# Mutating a nanobody against prefoldin subunit beta

The starting design was a 121-residue nanobody with no reliably predicted position on its target, prefoldin subunit beta from Methanosphaera sp. All structures and binding outcomes described here were computed, and none came from an experiment.

Target sequence: MDIQQNVQEQLNQFQQVQQQAQSIAMQKQTVSLQINEAKKALDELSKTNDDQEVYKTAGPLLIKTTKAESEAELKDNIEMLEIRQKTIEKQEKRISSRLEELQTSLKTAMSQIQQ

Starting nanobody: QVQLQESGGGVVGPGGSLRLACAFSGRTSDLSSPAWFRQTPGEERDFVAAINKSGTMTSYGDFVEGRFTITRDNAKNTVNLQMNFLKPEDTADYYCAARSRYPSPGDWPYWGQGTQVTVSS

Residues are numbered sequentially along each chain, not by an antibody convention. CDR1, CDR2 and CDR3 are the nanobody's variable loops.

## Round 1

Mutating the nanobody's asparagine 52 to lysine, in CDR2, was predicted to be neutral. The longer, positively charged side chain left the binding position uncertain and was not kept.

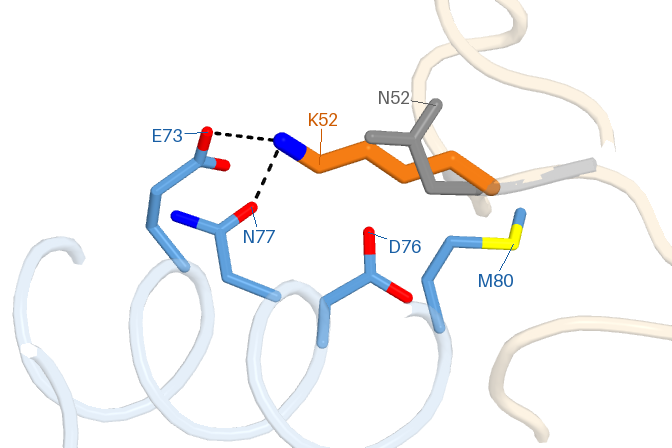
Asparagine 52 (gray) to lysine (orange), with target residues Glu73, Asp76, Asn77 and Met80 in blue. Here and below, any dashes link polar atoms that lie close in one sampled model; a bond that most other predictions lack is treated as absent in the text.

## Round 2

Serine 33 to asparagine, in CDR1, left computed binding about the same. Neither polar residue gave a dependable model of the complex, and serine stayed.

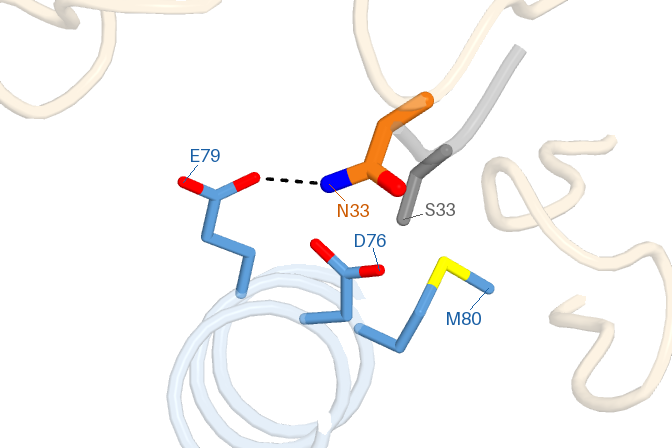
Serine 33 to asparagine, with target Asp76, Glu79 and Met80.

## Round 3

In CDR3, tyrosine 102 to phenylalanine made little difference to predicted affinity. Placement was unresolved with or without the ring's hydroxyl, and tyrosine was retained.

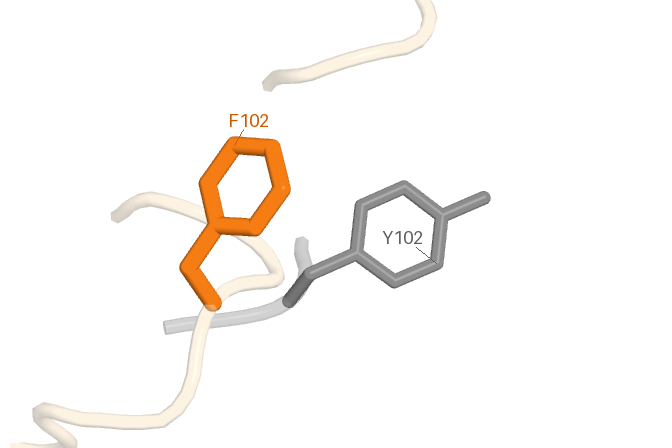
Tyrosine 102 to phenylalanine, with the earlier binder overlaid on the new pose.

## Round 4

Together, serine 32 to asparagine in CDR1 and asparagine 52 to phenylalanine and serine 59 to arginine in CDR2 gave a predicted loss. All added bulk, but without trustworthy contacts or separate tests, none could be singled out.

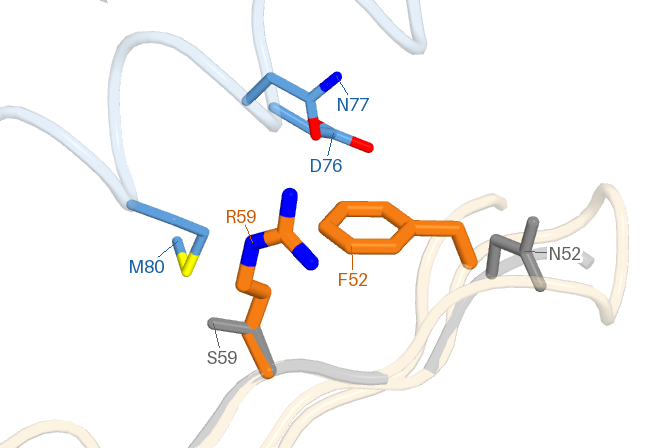
Overlay of asparagine 52 to phenylalanine and serine 59 to arginine, with target Asp76, Asn77 and Met80.

## Round 5

With asparagine 52 to arginine, computed binding went down. Lysine had been neutral here, so positive charge alone seemed an unlikely cause, and the uncertain structures offered no explanation. The starting sequence remained the best design so far.

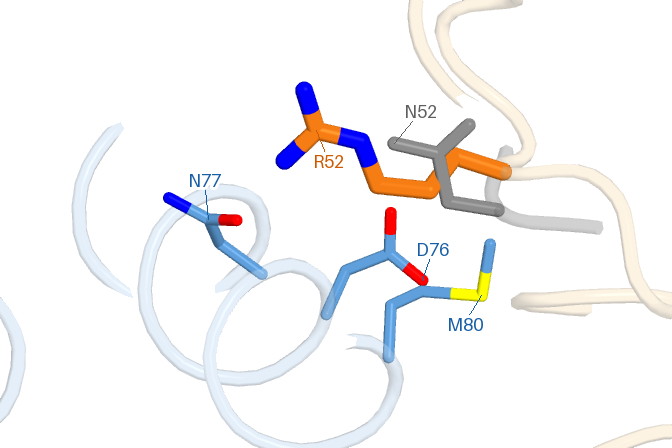
Asparagine 52 to arginine, with target Asp76, Asn77 and Met80.

## Round 6

Serine 59 to leucine, in CDR2, was predicted to be beneficial and was carried forward. The nanobody now had a defined position, with Leu59 against the target's Met80, Ile83 and Arg84. A hydrophobic side chain probably suited this helical patch better than a small polar one, since even arginine offers a nonpolar stem.

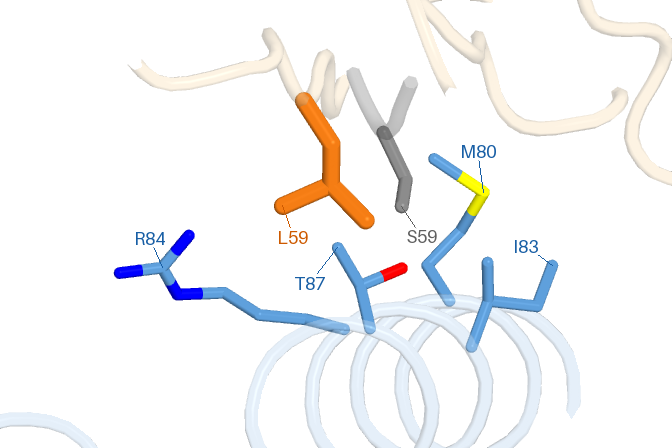
Serine 59 to leucine, with target Met80, Ile83, Arg84 and Thr87.

## Round 7

Glycine 106 to proline, in CDR3, produced a large predicted gain and was kept. Glycine had made no lasting contact, whereas proline rested against target Glu82 and Lys86 and hydrogen-bonded to Lys86 through its backbone.

Elsewhere, the nanobody's Arg99 gained a salt bridge to target Glu82, and its Arg101 gained bridges to Asp76 and Glu79, while its Asn52 and Lys53 lost their hold on Asp76. Proline restricts backbone motion and may have favored a loop shape that presented the arginines to these acids.

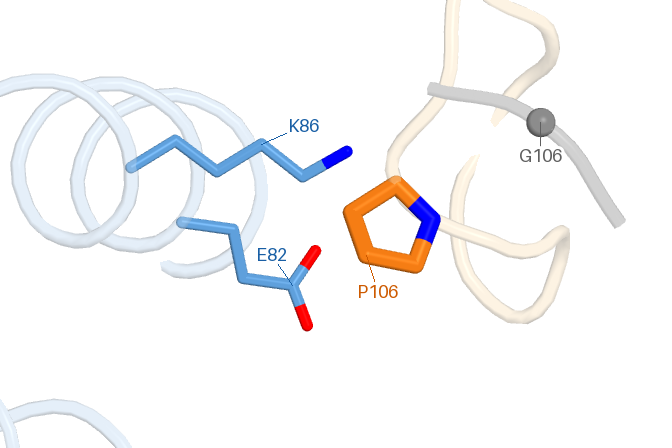
Overlay of glycine 106 to proline, with target Glu82 and Lys86.

## Round 8

Predicted affinity was essentially unchanged by leucine 59 to tyrosine, so leucine stayed. Packing shifted from target Ile83 and Arg84 to Arg84 and Thr87, and the nanobody's Ser54 gained a hydrogen bond to target Asp76. The new contacts may simply have offset the lost one.

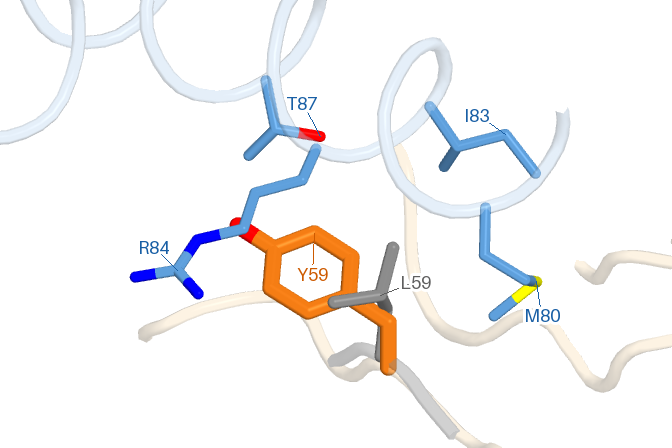
Leucine 59 to tyrosine, with target Met80, Ile83, Arg84 and Thr87.

## Round 9

A design combining serine 33 to alanine, methionine 57 to glutamine and tryptophan 108 to phenylalanine, one in each loop, was superior by the score and became the best design so far. Met57 had leaned on target Met80, whereas the amide-bearing Gln57 hydrogen-bonded to Asn77. Position 33 still only grazed the target, and position 108 still met its Ile83. The hydrogen bond was a plausible contributor, but no mutation was tested alone.

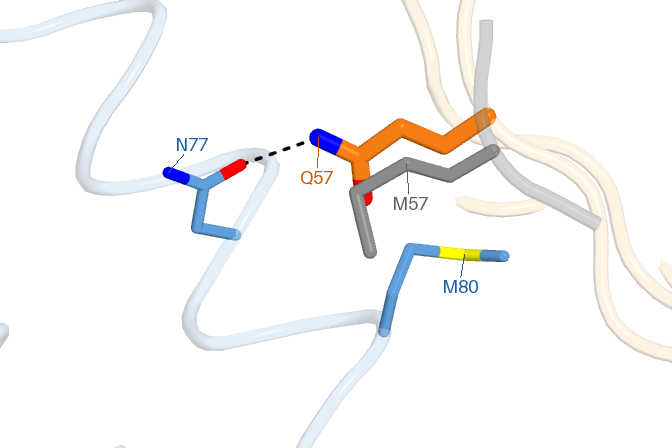
Methionine 57 to glutamine, with target Asn77 and Met80.

## Round 10

Glutamine 57 to glycine, arginine 101 to histidine and tyrosine 102 to glutamate together sent computed binding sharply down. Glycine gave up the bond to target Asn77. Arg101 had paired with target Asp76 and Glu79, and Tyr102 had nestled among Lys39, Leu42, Lys75, Ile78 and Glu79, but neither replacement held a stable contact. Making CDR3 more negative beside an acidic surface probably hurt, although the individual effects could not be separated.

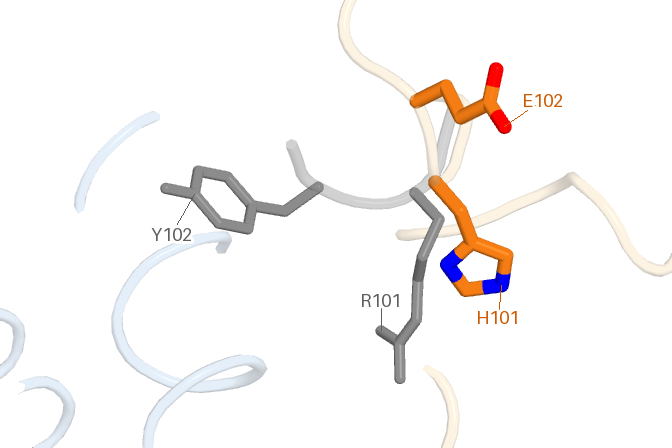
Overlay of arginine 101 to histidine and tyrosine 102 to glutamate.

## Round 11

Proline 103 to serine, in CDR3, was predicted to be deleterious. Neither residue consistently touched the target, but their neighbors rearranged. The nanobody's Arg99 switched its salt bridge from target Glu82 to Glu79, and its Arg101 lost contact with Ala72 and Lys75. This suggested that proline helped indirectly, by shaping the loop.

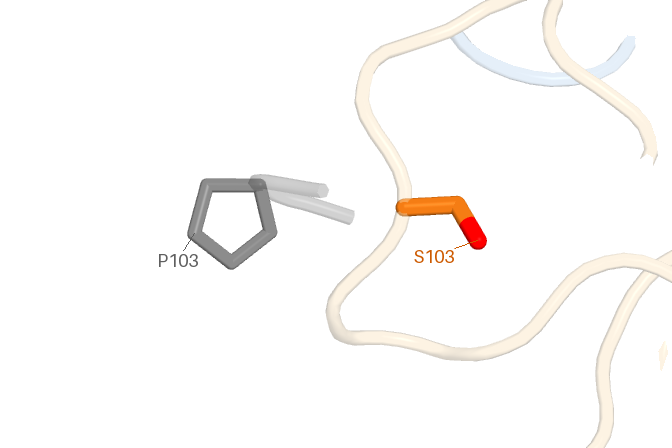
Proline 103 to serine, with the earlier binder superimposed on the new pose.

## Round 12

With serine 54 to asparagine in CDR2, plus arginine 99 to proline and tyrosine 102 to lysine in CDR3, predicted affinity was lower. The nanobody lost Ser54's hydrogen bond to target Asp76, Arg99's salt bridge to Glu82 and all of Tyr102's packing. Its Ser104 and Pro105 picked up contacts with Glu82, apparently too little to compensate for the combined changes.

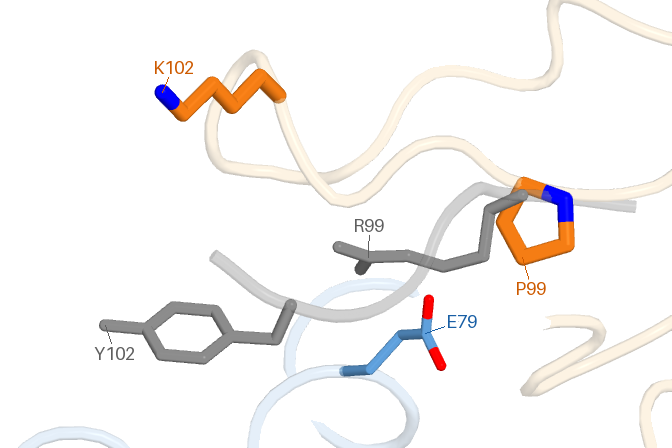
Overlay of arginine 99 to proline and tyrosine 102 to lysine, with target Glu79.

## Round 13

Asparagine 52 to serine raised predicted affinity and was adopted. Both residues lay against target Asp76 and Met80, but the nearby Ser54 of CDR2 now added a backbone hydrogen bond to Asp76. The smaller side chain may have let the loop settle closer. Larger residues at position 52 had brought no gain, though they were tried before the nanobody had a defined position.

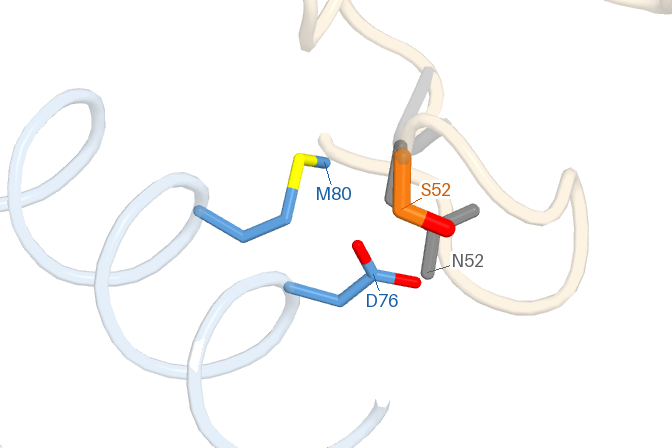
Asparagine 52 to serine, with target Asp76 and Met80.

## Round 14

Serine 32 to glycine was predicted to be neutral and was not kept. Serine's hydrogen bond to target Glu79 disappeared, but the backbone of the nanobody's Ala33 bonded to the same residue, perhaps making up the difference.

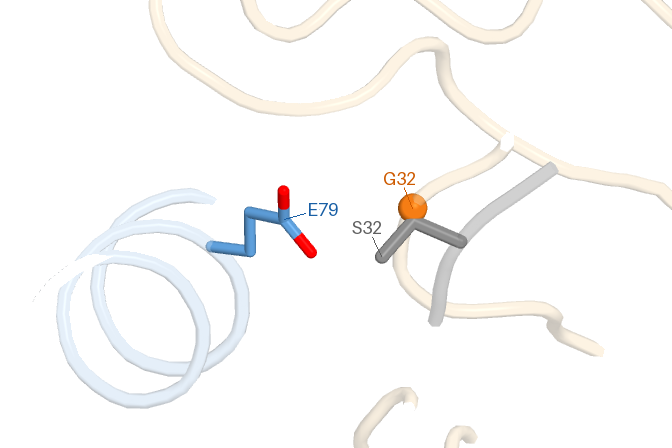
Serine 32 to glycine, with target Glu79.

## Round 15

Reverting proline 106 to glycine left computed binding about level, and proline stayed. Glycine only brushed target Glu82 and Lys86 and lacked the backbone hydrogen bond, so the contacts did not explain the result. Mutations adopted since round 7 may have made the interface less dependent on this proline.

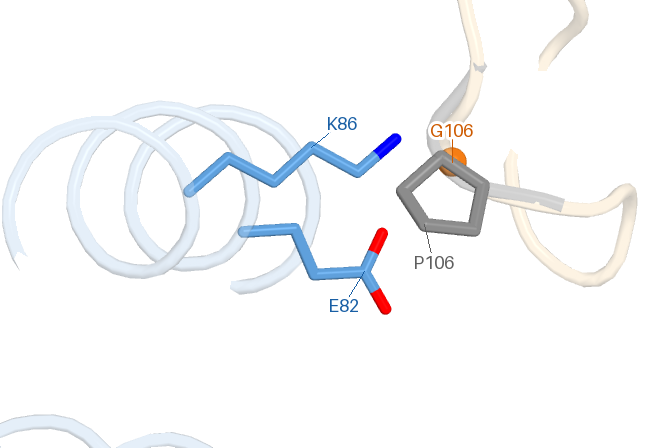
Proline 106 to glycine, with target Glu82 and Lys86.

## Round 16

Arginine 101 to tryptophan caused a large predicted loss. The salt bridges to target Asp76 and Glu79 vanished, as did the hydrogen bond to the Ala72 backbone. Tryptophan lay against target Leu42, Lys75, Ile78 and Glu79, while the nanobody's Tyr102 lost its packing with Lys39, Leu42 and Lys75. The new ring seemed both to sacrifice charge pairing and to compete for its neighbor's site.

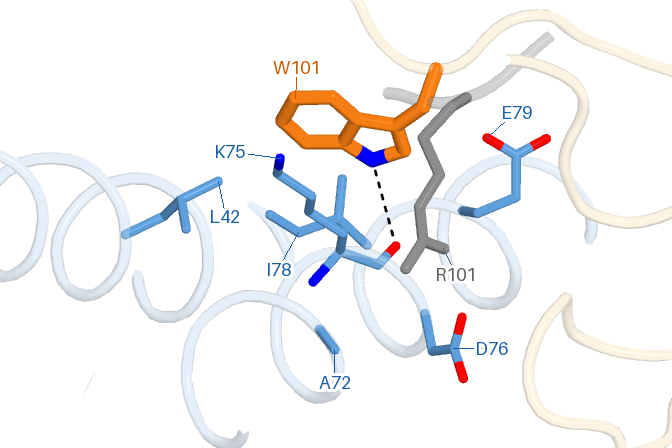
Arginine 101 to tryptophan, with target Leu42, Ala72, Lys75, Asp76, Ile78 and Glu79.

## Round 17

Aspartate 107 to glutamate, in CDR3, had no appreciable effect on predicted affinity and was set aside. Both acids merely skimmed target Lys86, so the extra length found no new partner.

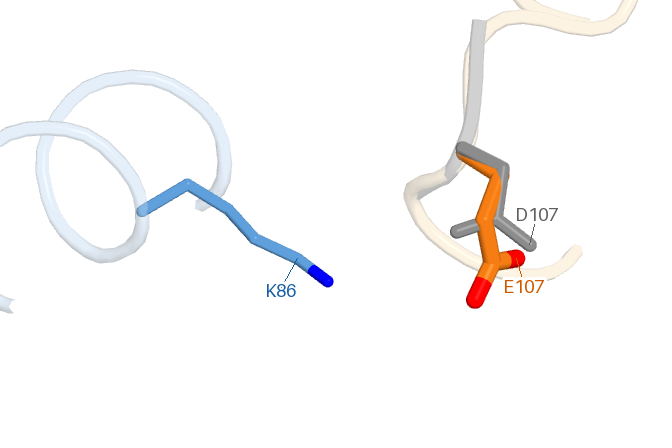
Aspartate 107 to glutamate, with target Lys86.

## The final design and what the target favored

The best design overall came from round 13. It carried Ala33, Ser52, Gln57, Leu59, Pro106 and Phe108, was far superior to the start by the score, and had a confidently modelled interface.

Final nanobody: QVQLQESGGGVVGPGGSLRLACAFSGRTSDLSAPAWFRQTPGEERDFVAAISKSGTQTLYGDFVEGRFTITRDNAKNTVNLQMNFLKPEDTADYYCAARSRYPSPPDFPYWGQGTQVTVSS

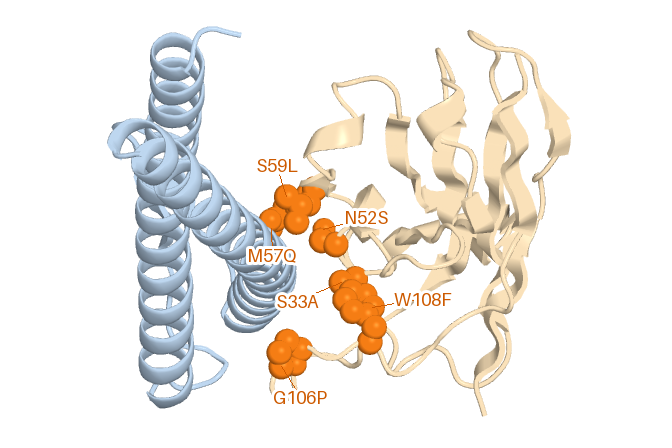
The final complex, with the target pale blue, the nanobody pale orange and the mutated side chains as orange spheres.

The predictions favored a binder that matched the acidic, hydrophobic and basic patches of a helical surface. Arginines at binder positions 99 and 101 paired with the target's acidic Asp76, Glu79 and Glu82, while the aromatic Tyr102 covered the area around target Leu42 and Ile78. The binder's nonpolar Phe47, Ala50, Leu59 and Phe108 covered target Met80 and Ile83. Its framework acids Glu44 and Asp46, never mutated, met the basic patch of target Lys90 and Arg94.

In CDR2, the predictions favored a small serine at 52, with hydrogen-bonding residues at 54 and 57 facing target Asp76 and Asn77. In CDR3 they favored proline at 103 and, depending on the surrounding sequence, at 106. They argued against arginine at 52, tryptophan at 101, and combinations that replaced the ring at 102 with a charged side chain.